Scientist: The target is an HTH gntR-type domain-containing protein from Micromonosporaceae.

Target sequence: MLDHQSGVPAWRQVADHLRGRIAAGDWPAGALISPTLRLMDEYGVGAATVRRAVRALQADGLVDYQHGIGIRVREPGTLRQVPVPRGCRTRARMPTAEERAEFGLADGVPVLVVMAGDLVKGVYPSDQVELVSR

Starting binder: NIERFKELAAEYLPDEIVEYQLFESDDFSVLVAVVEKDGKYNVVVFIEMDGEIEPEIVDGDYTLEEARKIAEKLFEMAVRDFLN

Modelled complex:
């Protein structure tokens, strides 16, 4: 399955293979993919290789990580999940003109602000992101 | 650091760590532990990468000898990218 003589890193080969399985419908939108231990066994690779491969899929917007549950194939039109560190507060406010343009927000759509005390940790478009507790 | 992983194991399983194998590097750590509750044994795997820790549990209420074999195999598998 993996080509160790190709010069392509193992994690990239695993990521490419997982993309193909998702595209083929092995895991439909919204389904959990195989857990890390099973992927390690299936591909004959270690945990770091599997996790790096999955992070590449996350960066591509194909999967979301749900802490304590697993890795889920992202549904089209669903909200990207952003974890909120413990002890942080969240607030909604209307975006600045720059934020509105940056996020492509329609009129009346607020941003979500994650704060540690008075320090802003992140600003997110409310129609594209779901904040989840850690 | 074993103490950090022990604290996390207690959060996910109220079981006592009997034995463990630990691999640590700058950006990646793995703990595979045999845990005990009520005379039965299970295996817990903790994977840390970039400050995030992912637990996976191999439930089965094993004997100690069974759990040891599972833990050894899982540890070797988990770190194979770093070891010969």
């Amino acid at each position: 399955m993996l080509d160790h003589q190709s010069g392509v890193p193992a994690w990239r080969q695993v990521a490419d293979h997982l993309r193909g399985r998702i595209a083929a419908g092995d895991w439909p939108a919204g389904a959990l993919i195989s857990p890390t231990l099973r992927l390690m066994d299936e591909y004959g690779v270690g945990a770091a290789t599997v996790r790096r491969a999955v992070r590449a899929l996350q960066a591509d917007g194909l999967v979301d990580y749900q802490h304590g549950i697993g890795i889920r194939v992202r549904e089209p039109g669903t909200l990207r999940q952003v974890p909120v560190p413990r002890g942080c507060r969240t607030r909604a406010r209307m975006p600045t003109a720059e934020e509105r343009a940056e996020f492509g927000l329609a009129d009346g759509v607020p941003v979500l602000v994650v704060m540690a005390g008075d320090l802003v940790k992140g600003v997110y478009p409310s129609d594209q992101v779901e904040l989840v507790s850690r | 650091n074993i103490e950090r992983f022990k604290e996390l194991a207690a959060e996910y399983l109220p079981d006592e760590i009997v034995e463990y194998q630990l691999f640590e590097s700058d950006d990646f750590s793995v703990l595979v532990a045999v845990v005990e509750k009520d005379g039965k044994y299970n295996v817990v795997v903790f994977i840390e990468m970039d400050g995030e820790i992912e637990p996976e549990i191999v439930d089965g209420d094993y004997t100690l000898e069974e759990a040891r074999k599972i833990a050894e195999k899982l540890f070797e598998m988990a770190v194979r990218d770093f070891l010969n």

Colleague: All structures and binding effects here are predicted, not measured.

Scientist: Take methionine in place of the binder's Phe28, threonine for Glu48, and glutamate for both Val58 and Asp81. On the target, Phe28 touches Ala47 and Ala48, Val58 grazes Leu37, and Asp81 hydrogen-bonds to Gly46 and Thr49; Glu48 has no lasting contact. Does binding improve?

Colleague: No, predicted binding declines, with no reliable pose. The longer Glu81 may overshoot its partners, but no mutation is isolated.

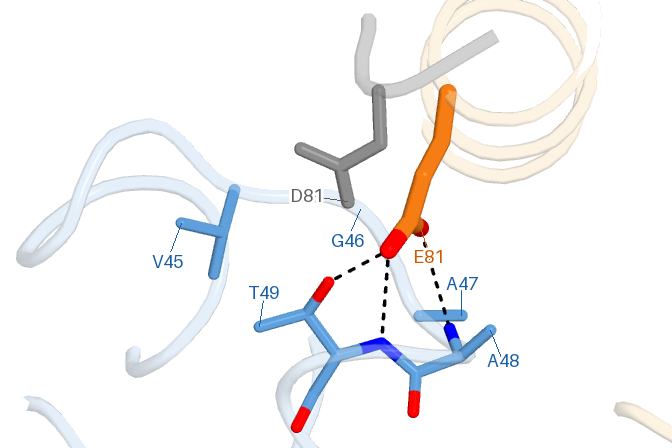
Glutamate in place of Asp81 near target Gly46 and Thr49, with the old side chain gray, the new orange and the target blue. Throughout, dashed lines are the polar contacts of just the one model drawn; only those that persist from model to model count as bonds in the text.

Scientist: With tyrosine in place of Val45, which touches target Leu37, and leucine for Ile47, which touches target Ala47, how does the binder compare?

Colleague: It is predicted to bind worse, and its placement is uncertain. Tyrosine may be too bulky here.

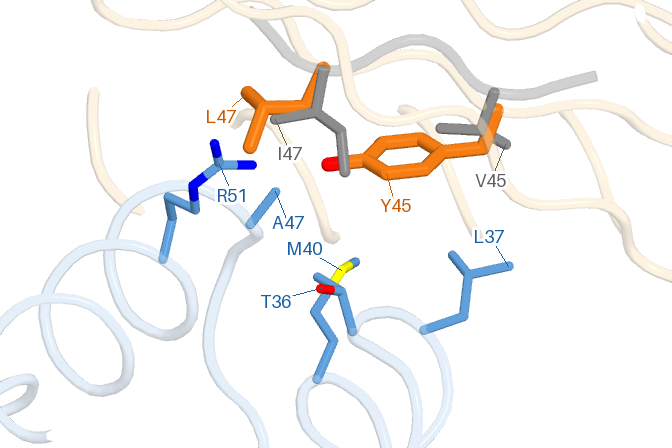
Leucine in place of Ile47 and tyrosine for Val45, near target Leu37 and Ala47.

Scientist: Glu52 pairs with target Arg51, while Ala78 meets target Met40 and Ala47. How do aspartate in place of Glu52 and phenylalanine for Ala78 alter recognition?

Colleague: Predicted recognition worsens, without a dependable pose. A ring could obstruct the backbone hydrogen bond to target Ala47.

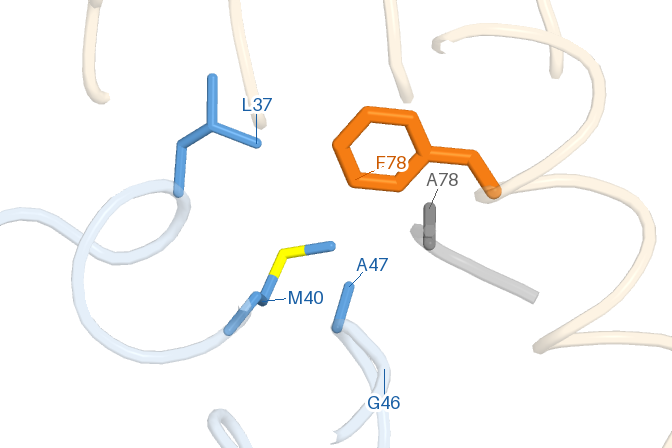
Phenylalanine in place of Ala78, near target Met40 and Ala47.

Scientist: How would you label phenylalanine in place of Ile47, against target Ala47, with isoleucine for Leu74, against target Leu37?

Colleague: Beneficial, by prediction, so this becomes the parent sequence. Phe47 spans target Thr36, Leu37, Met40 and Ala47, while Ile74 stays on Leu37. The ring probably fills this largely hydrophobic patch better, though both mutations could contribute.

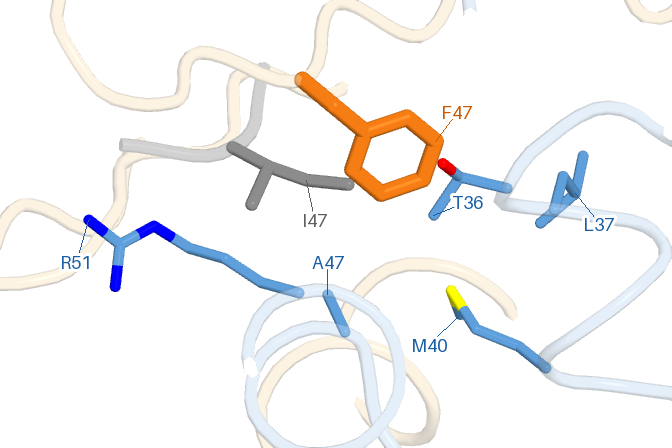
Phenylalanine in place of Ile47, near target Thr36, Leu37, Met40 and Ala47.

Scientist: Phe28 now touches target Ala47, Ala48 and Arg51, and Glu54 hydrogen-bonds to target Thr36. True or false: arginine in place of Phe28 with alanine for Glu54 would outperform the parent sequence.

Colleague: False, it is expected to underperform badly, with no trustworthy pose. Alanine forfeits those side-chain hydrogen bonds, and arginine may repel target Arg51.

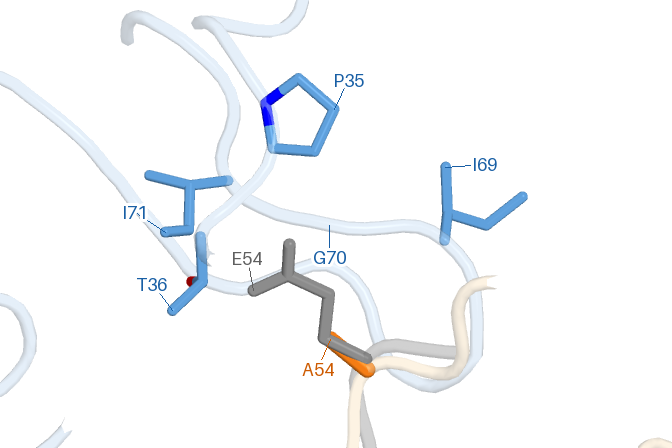
Alanine in place of Glu54, overlaid on the parent pose near target Thr36 and Gly70.

Scientist: At the same sites, take tyrosine in place of Phe28 and asparagine for Glu54, plus glutamine for Glu11 and glutamate for Asp27, both without stable contacts. Is binding lower or higher?

Colleague: Predicted binding is lower. Tyr28 retains only target Ala48, and Asn54 leaves target Thr36 for Tyr65. Reduced packing and lost charge are plausible causes.

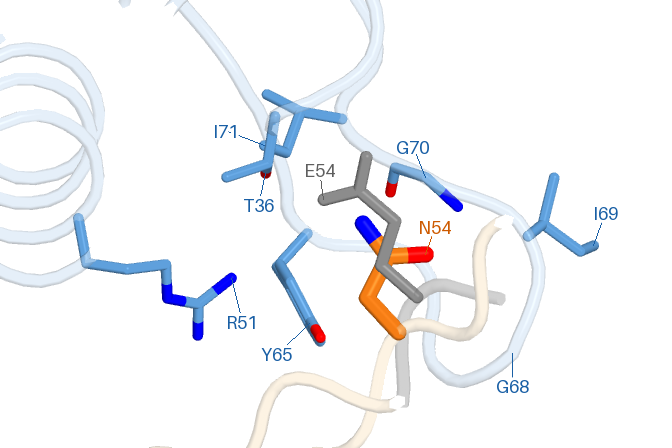
Asparagine in place of Glu54, near target Thr36 and Tyr65.

Scientist: Glu52 now lies against target Tyr65 and Pro83, and Ala78's backbone bonds to target Ala47. Does aspartate in place of Glu52 with isoleucine for Ala78 improve binding?

Colleague: No, computed binding declines. Asp52 keeps only Tyr65. Ile78 touches Ala47 without the backbone bond, and Phe47 loses target Met40, suggesting that extra bulk props the surfaces apart.

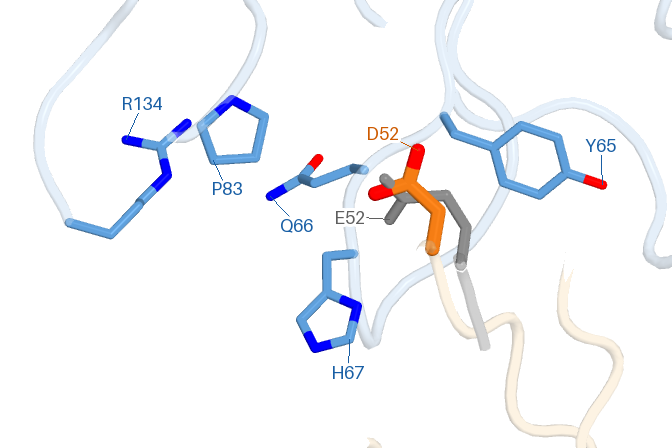
Aspartate in place of Glu52, near target Tyr65 and Pro83.

Scientist: Glu54 holds target Thr36, and Pro55 rests on target Gly68. How does the binder fare with aspartate in place of Glu54 and isoleucine for Pro55?

Colleague: It is predicted to bind better and becomes the parent sequence. Asp54 trades Thr36 for a salt bridge to target Arg51 and a hydrogen bond to Tyr65. Ile55 makes no persistent contact, but replacing proline frees a backbone NH, which may suit this strand.

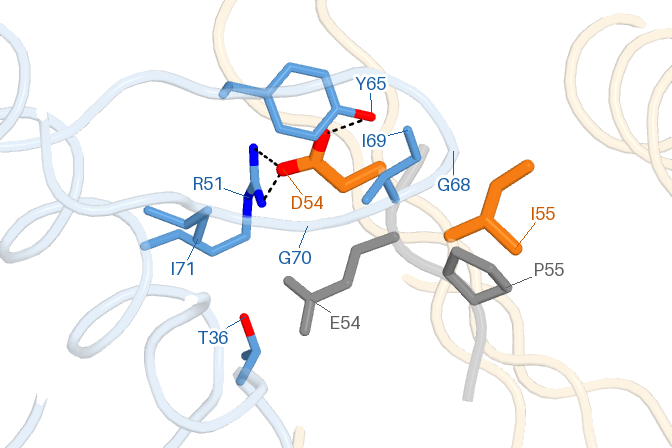
Aspartate in place of Glu54 and isoleucine for Pro55, near target Arg51, Tyr65 and Gly68.

Scientist: Glu52 now forms a salt bridge with target Arg55. How does glutamine in place of Glu52 alter recognition?

Colleague: Predicted recognition improves, and the mutation carries forward. Gln52 settles against target Tyr65, which also gains a hydrogen bond from the binder's Ile53 backbone, and Phe47 regains target Met40. A neutral amide may help this strand sit closer.

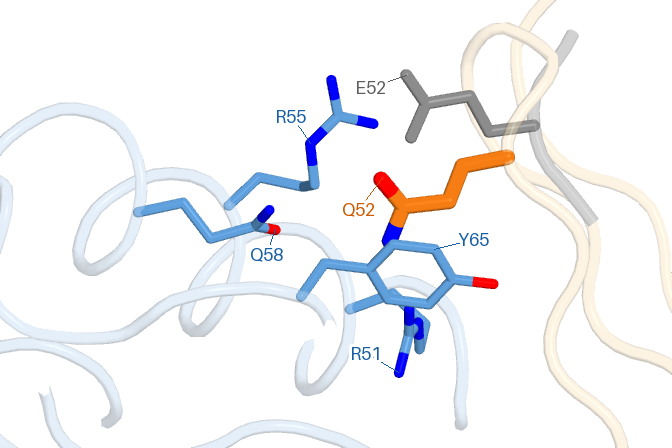
Glutamine in place of Glu52, near target Arg55 and Tyr65.

Scientist: Arg80 lies along target Gly44, Val45 and Gly46, bonding to Gly44's backbone; Glu11 has no lasting partner. Which label fits tyrosine in place of Arg80 with arginine for Glu11?

Colleague: Detrimental, as modelled. Arg11 finds no partner either, and Tyr80 merely brushes target Gly46. That loop probably prefers a long, flexible hydrogen-bond donor.

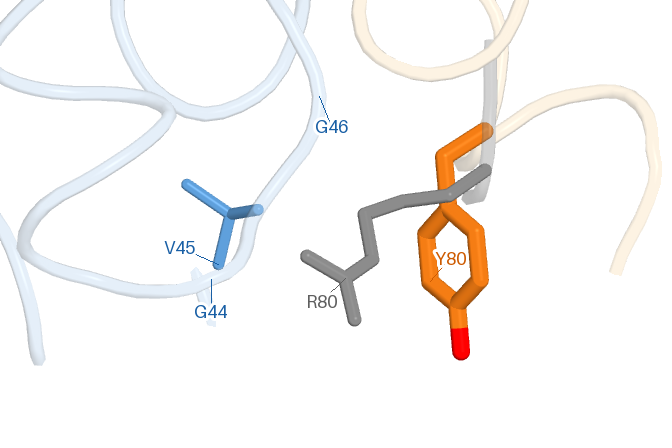
Tyrosine in place of Arg80, near target Gly44, Val45 and Gly46.

Scientist: Take leucine in place of Ile53, glutamate for Asp54, asparagine for Glu56 and tyrosine for Phe82. The old residues meet target Tyr65, Arg51, the Pro35–Leu37 stretch and Ala48, respectively. True or false: this outperforms the parent sequence.

Colleague: True, by prediction, and it becomes the parent sequence. Glu54 reaches both Arg51 and Thr36, Asn56 keeps backbone bonds to Thr36 and Leu37, and Tyr82 stays on Ala48. Leu53 adds target His67 and Gly68, and both it and Ile55 pair with Gly68's backbone. This strand pairing probably helps, though no mutation can claim sole credit.

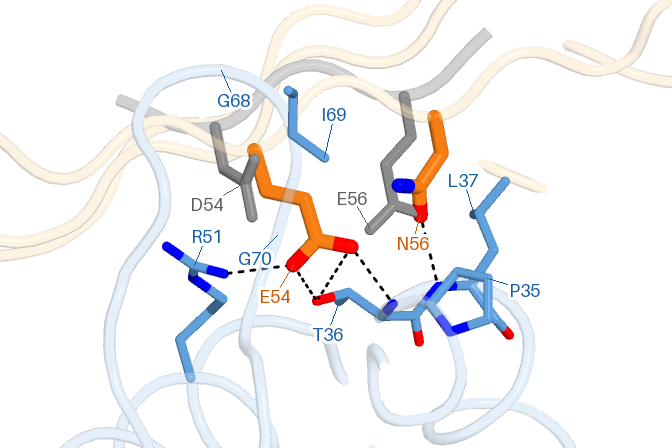
Glutamate in place of Asp54 and asparagine for Glu56, near target Thr36, Leu37 and Arg51.

Scientist: Leu83 has no stable target contact. Is binding lower or higher with asparagine in place of Leu83?

Colleague: Neither; predicted binding is essentially the same, and the parent sequence stays. Asn83 also lacks a partner, which probably explains it, although Asp81 loses its bond to target Thr49's backbone.

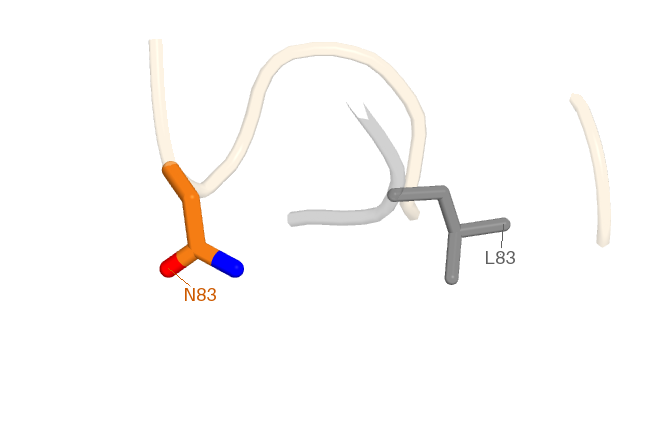
Asparagine in place of Leu83, with the old binder overlaid on the new pose and no target residue close enough to draw.

Scientist: Met49 touches target Ala48 and Arg51, and Asp81 bonds to target Gly46 and Thr49. Does glutamine in place of Met49 with leucine for Asp81 improve binding?

Colleague: No, predicted binding falls sharply and the binder shifts. Gln49 meets target Ala47 and Arg51, while Leu81 moves to target Met40 and Asp41. Leucine cannot accept aspartate's hydrogen bonds, so an anchor is probably lost.

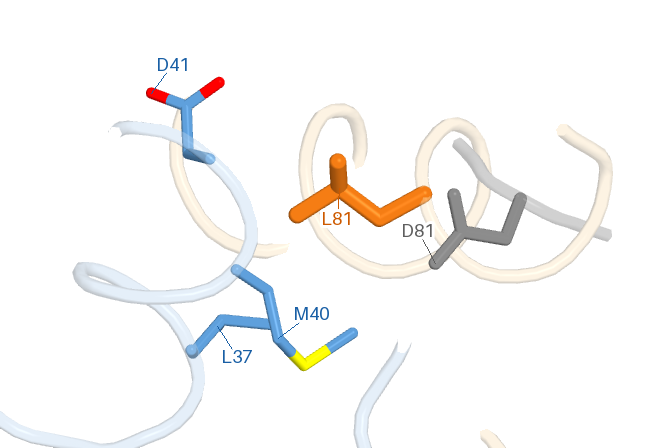
Leucine in place of Asp81, with the old binder overlaid on the new pose near target Met40 and Asp41.

Scientist: Consider isoleucine in place of Tyr12, phenylalanine for Gly51, serine for Leu53 and glutamine for Glu54. On the target, Tyr12 bonds to His67, Gly51 grazes Tyr65, Leu53 lines His67 and Gly68, and Glu54 holds Thr36 and Arg51. How does this compare?

Colleague: It is predicted to bind far worse, with no credible pose. Losing a hydroxyl, hydrophobic packing and a charge together could be responsible.

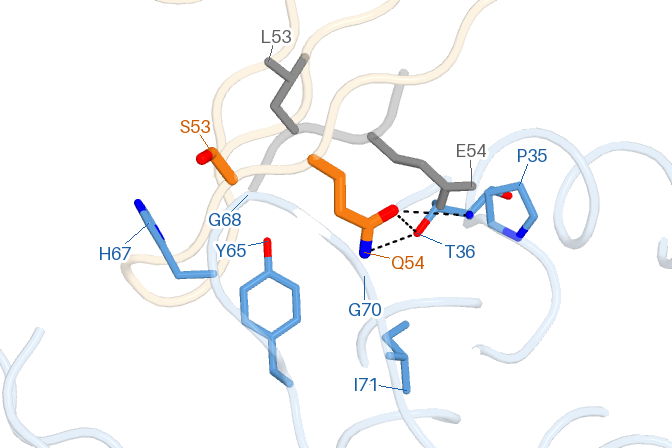
Glutamine in place of Glu54 and serine for Leu53, near target Thr36, His67 and Gly68.

Scientist: Take isoleucine in place of Phe47, glycine for Asp50, leucine for Met77 and phenylalanine for Asp81. On the target, Phe47 and Met77 touch Met40, Asp50 pairs with Arg55, and Asp81 holds Gly46 and Thr49. How does recognition change?

Colleague: Predicted recognition worsens greatly, and no clear pose emerges. Removing the central ring and both acids probably costs packing and polar anchoring alike.

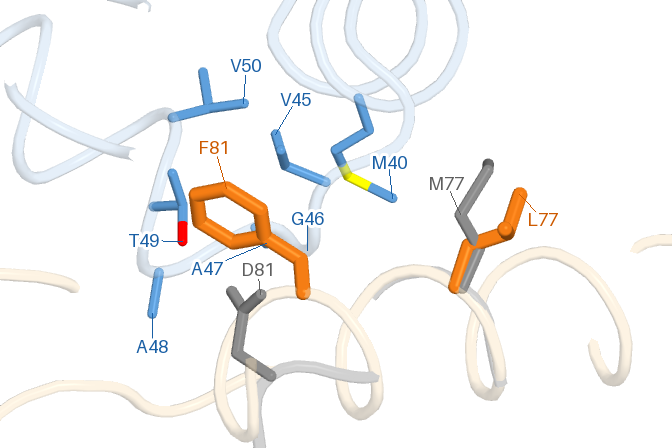
Phenylalanine in place of Asp81 and leucine for Met77, overlaid on the parent pose near target Met40, Gly46 and Thr49.

Scientist: Val45 touches target Leu37, and Asn56 bonds to the backbone of target Thr36 and Leu37. What label fits leucine in place of both?

Colleague: Strongly detrimental, by prediction, with placement unresolved. Leu56 cannot make those side-chain bonds, and Leu45 may crowd target Leu37.

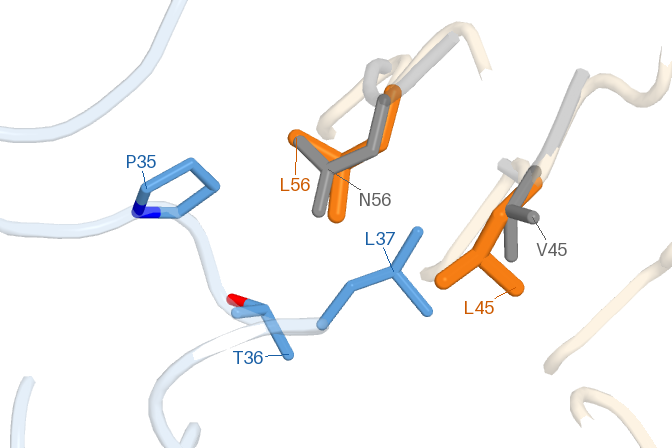
Leucine in place of Asn56 and Val45, overlaid on the parent pose near target Thr36 and Leu37.

Scientist: Which design is best overall?

Colleague: The parent sequence carrying Phe47, Gln52, Leu53, Ile55, Asn56, Ile74 and Tyr82, with Glu54 restored. It is predicted to bind far better than the start, with a confidently modelled interface.

Final binder: NIERFKELAAEYLPDEIVEYQLFESDDFSVLVAVVEKDGKYNVVVFFEMDGQLEINIVDGDYTLEEARKIAEKIFEMAVRDYLN

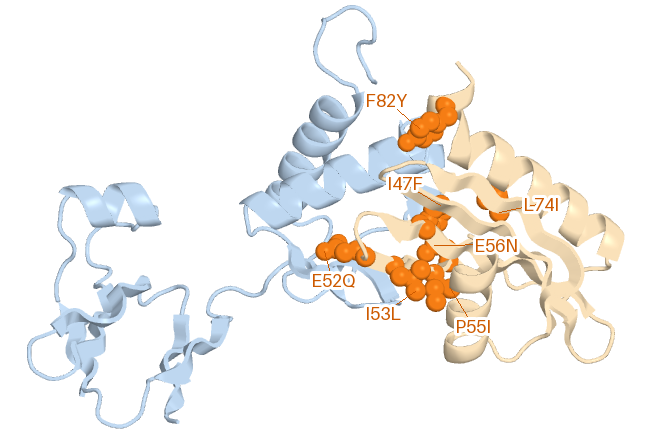
The final complex, with the target pale blue, the binder pale orange and side chains differing from the start as orange spheres.

Scientist: What does this target want from a binder?

Colleague: The predictions favor hydrophobic cover over target Leu37, Met40, Ala47 and Ala48, centered on the binder's Phe47 and supported by Phe28, Met49, Ile74, Met77 and compact Val45 and Ala78. They also favor a strand running along target Tyr65 to Gly68, with neutral Gln52, hydrophobic Leu53 and a free backbone NH at 55.

Among polar binder residues, they favor an acid at 54 near target Arg51, Asp50 near Arg55, Asn56 at the Thr36–Leu37 backbone, Arg80 at Gly44, and Asp81 at Gly46 and Thr49. They argue against bulk at binder positions 45 and 78, losing the charge at 54, and hydrophobic replacements at 56 and 81. Most mutations come in groups, so these individual preferences remain inferences.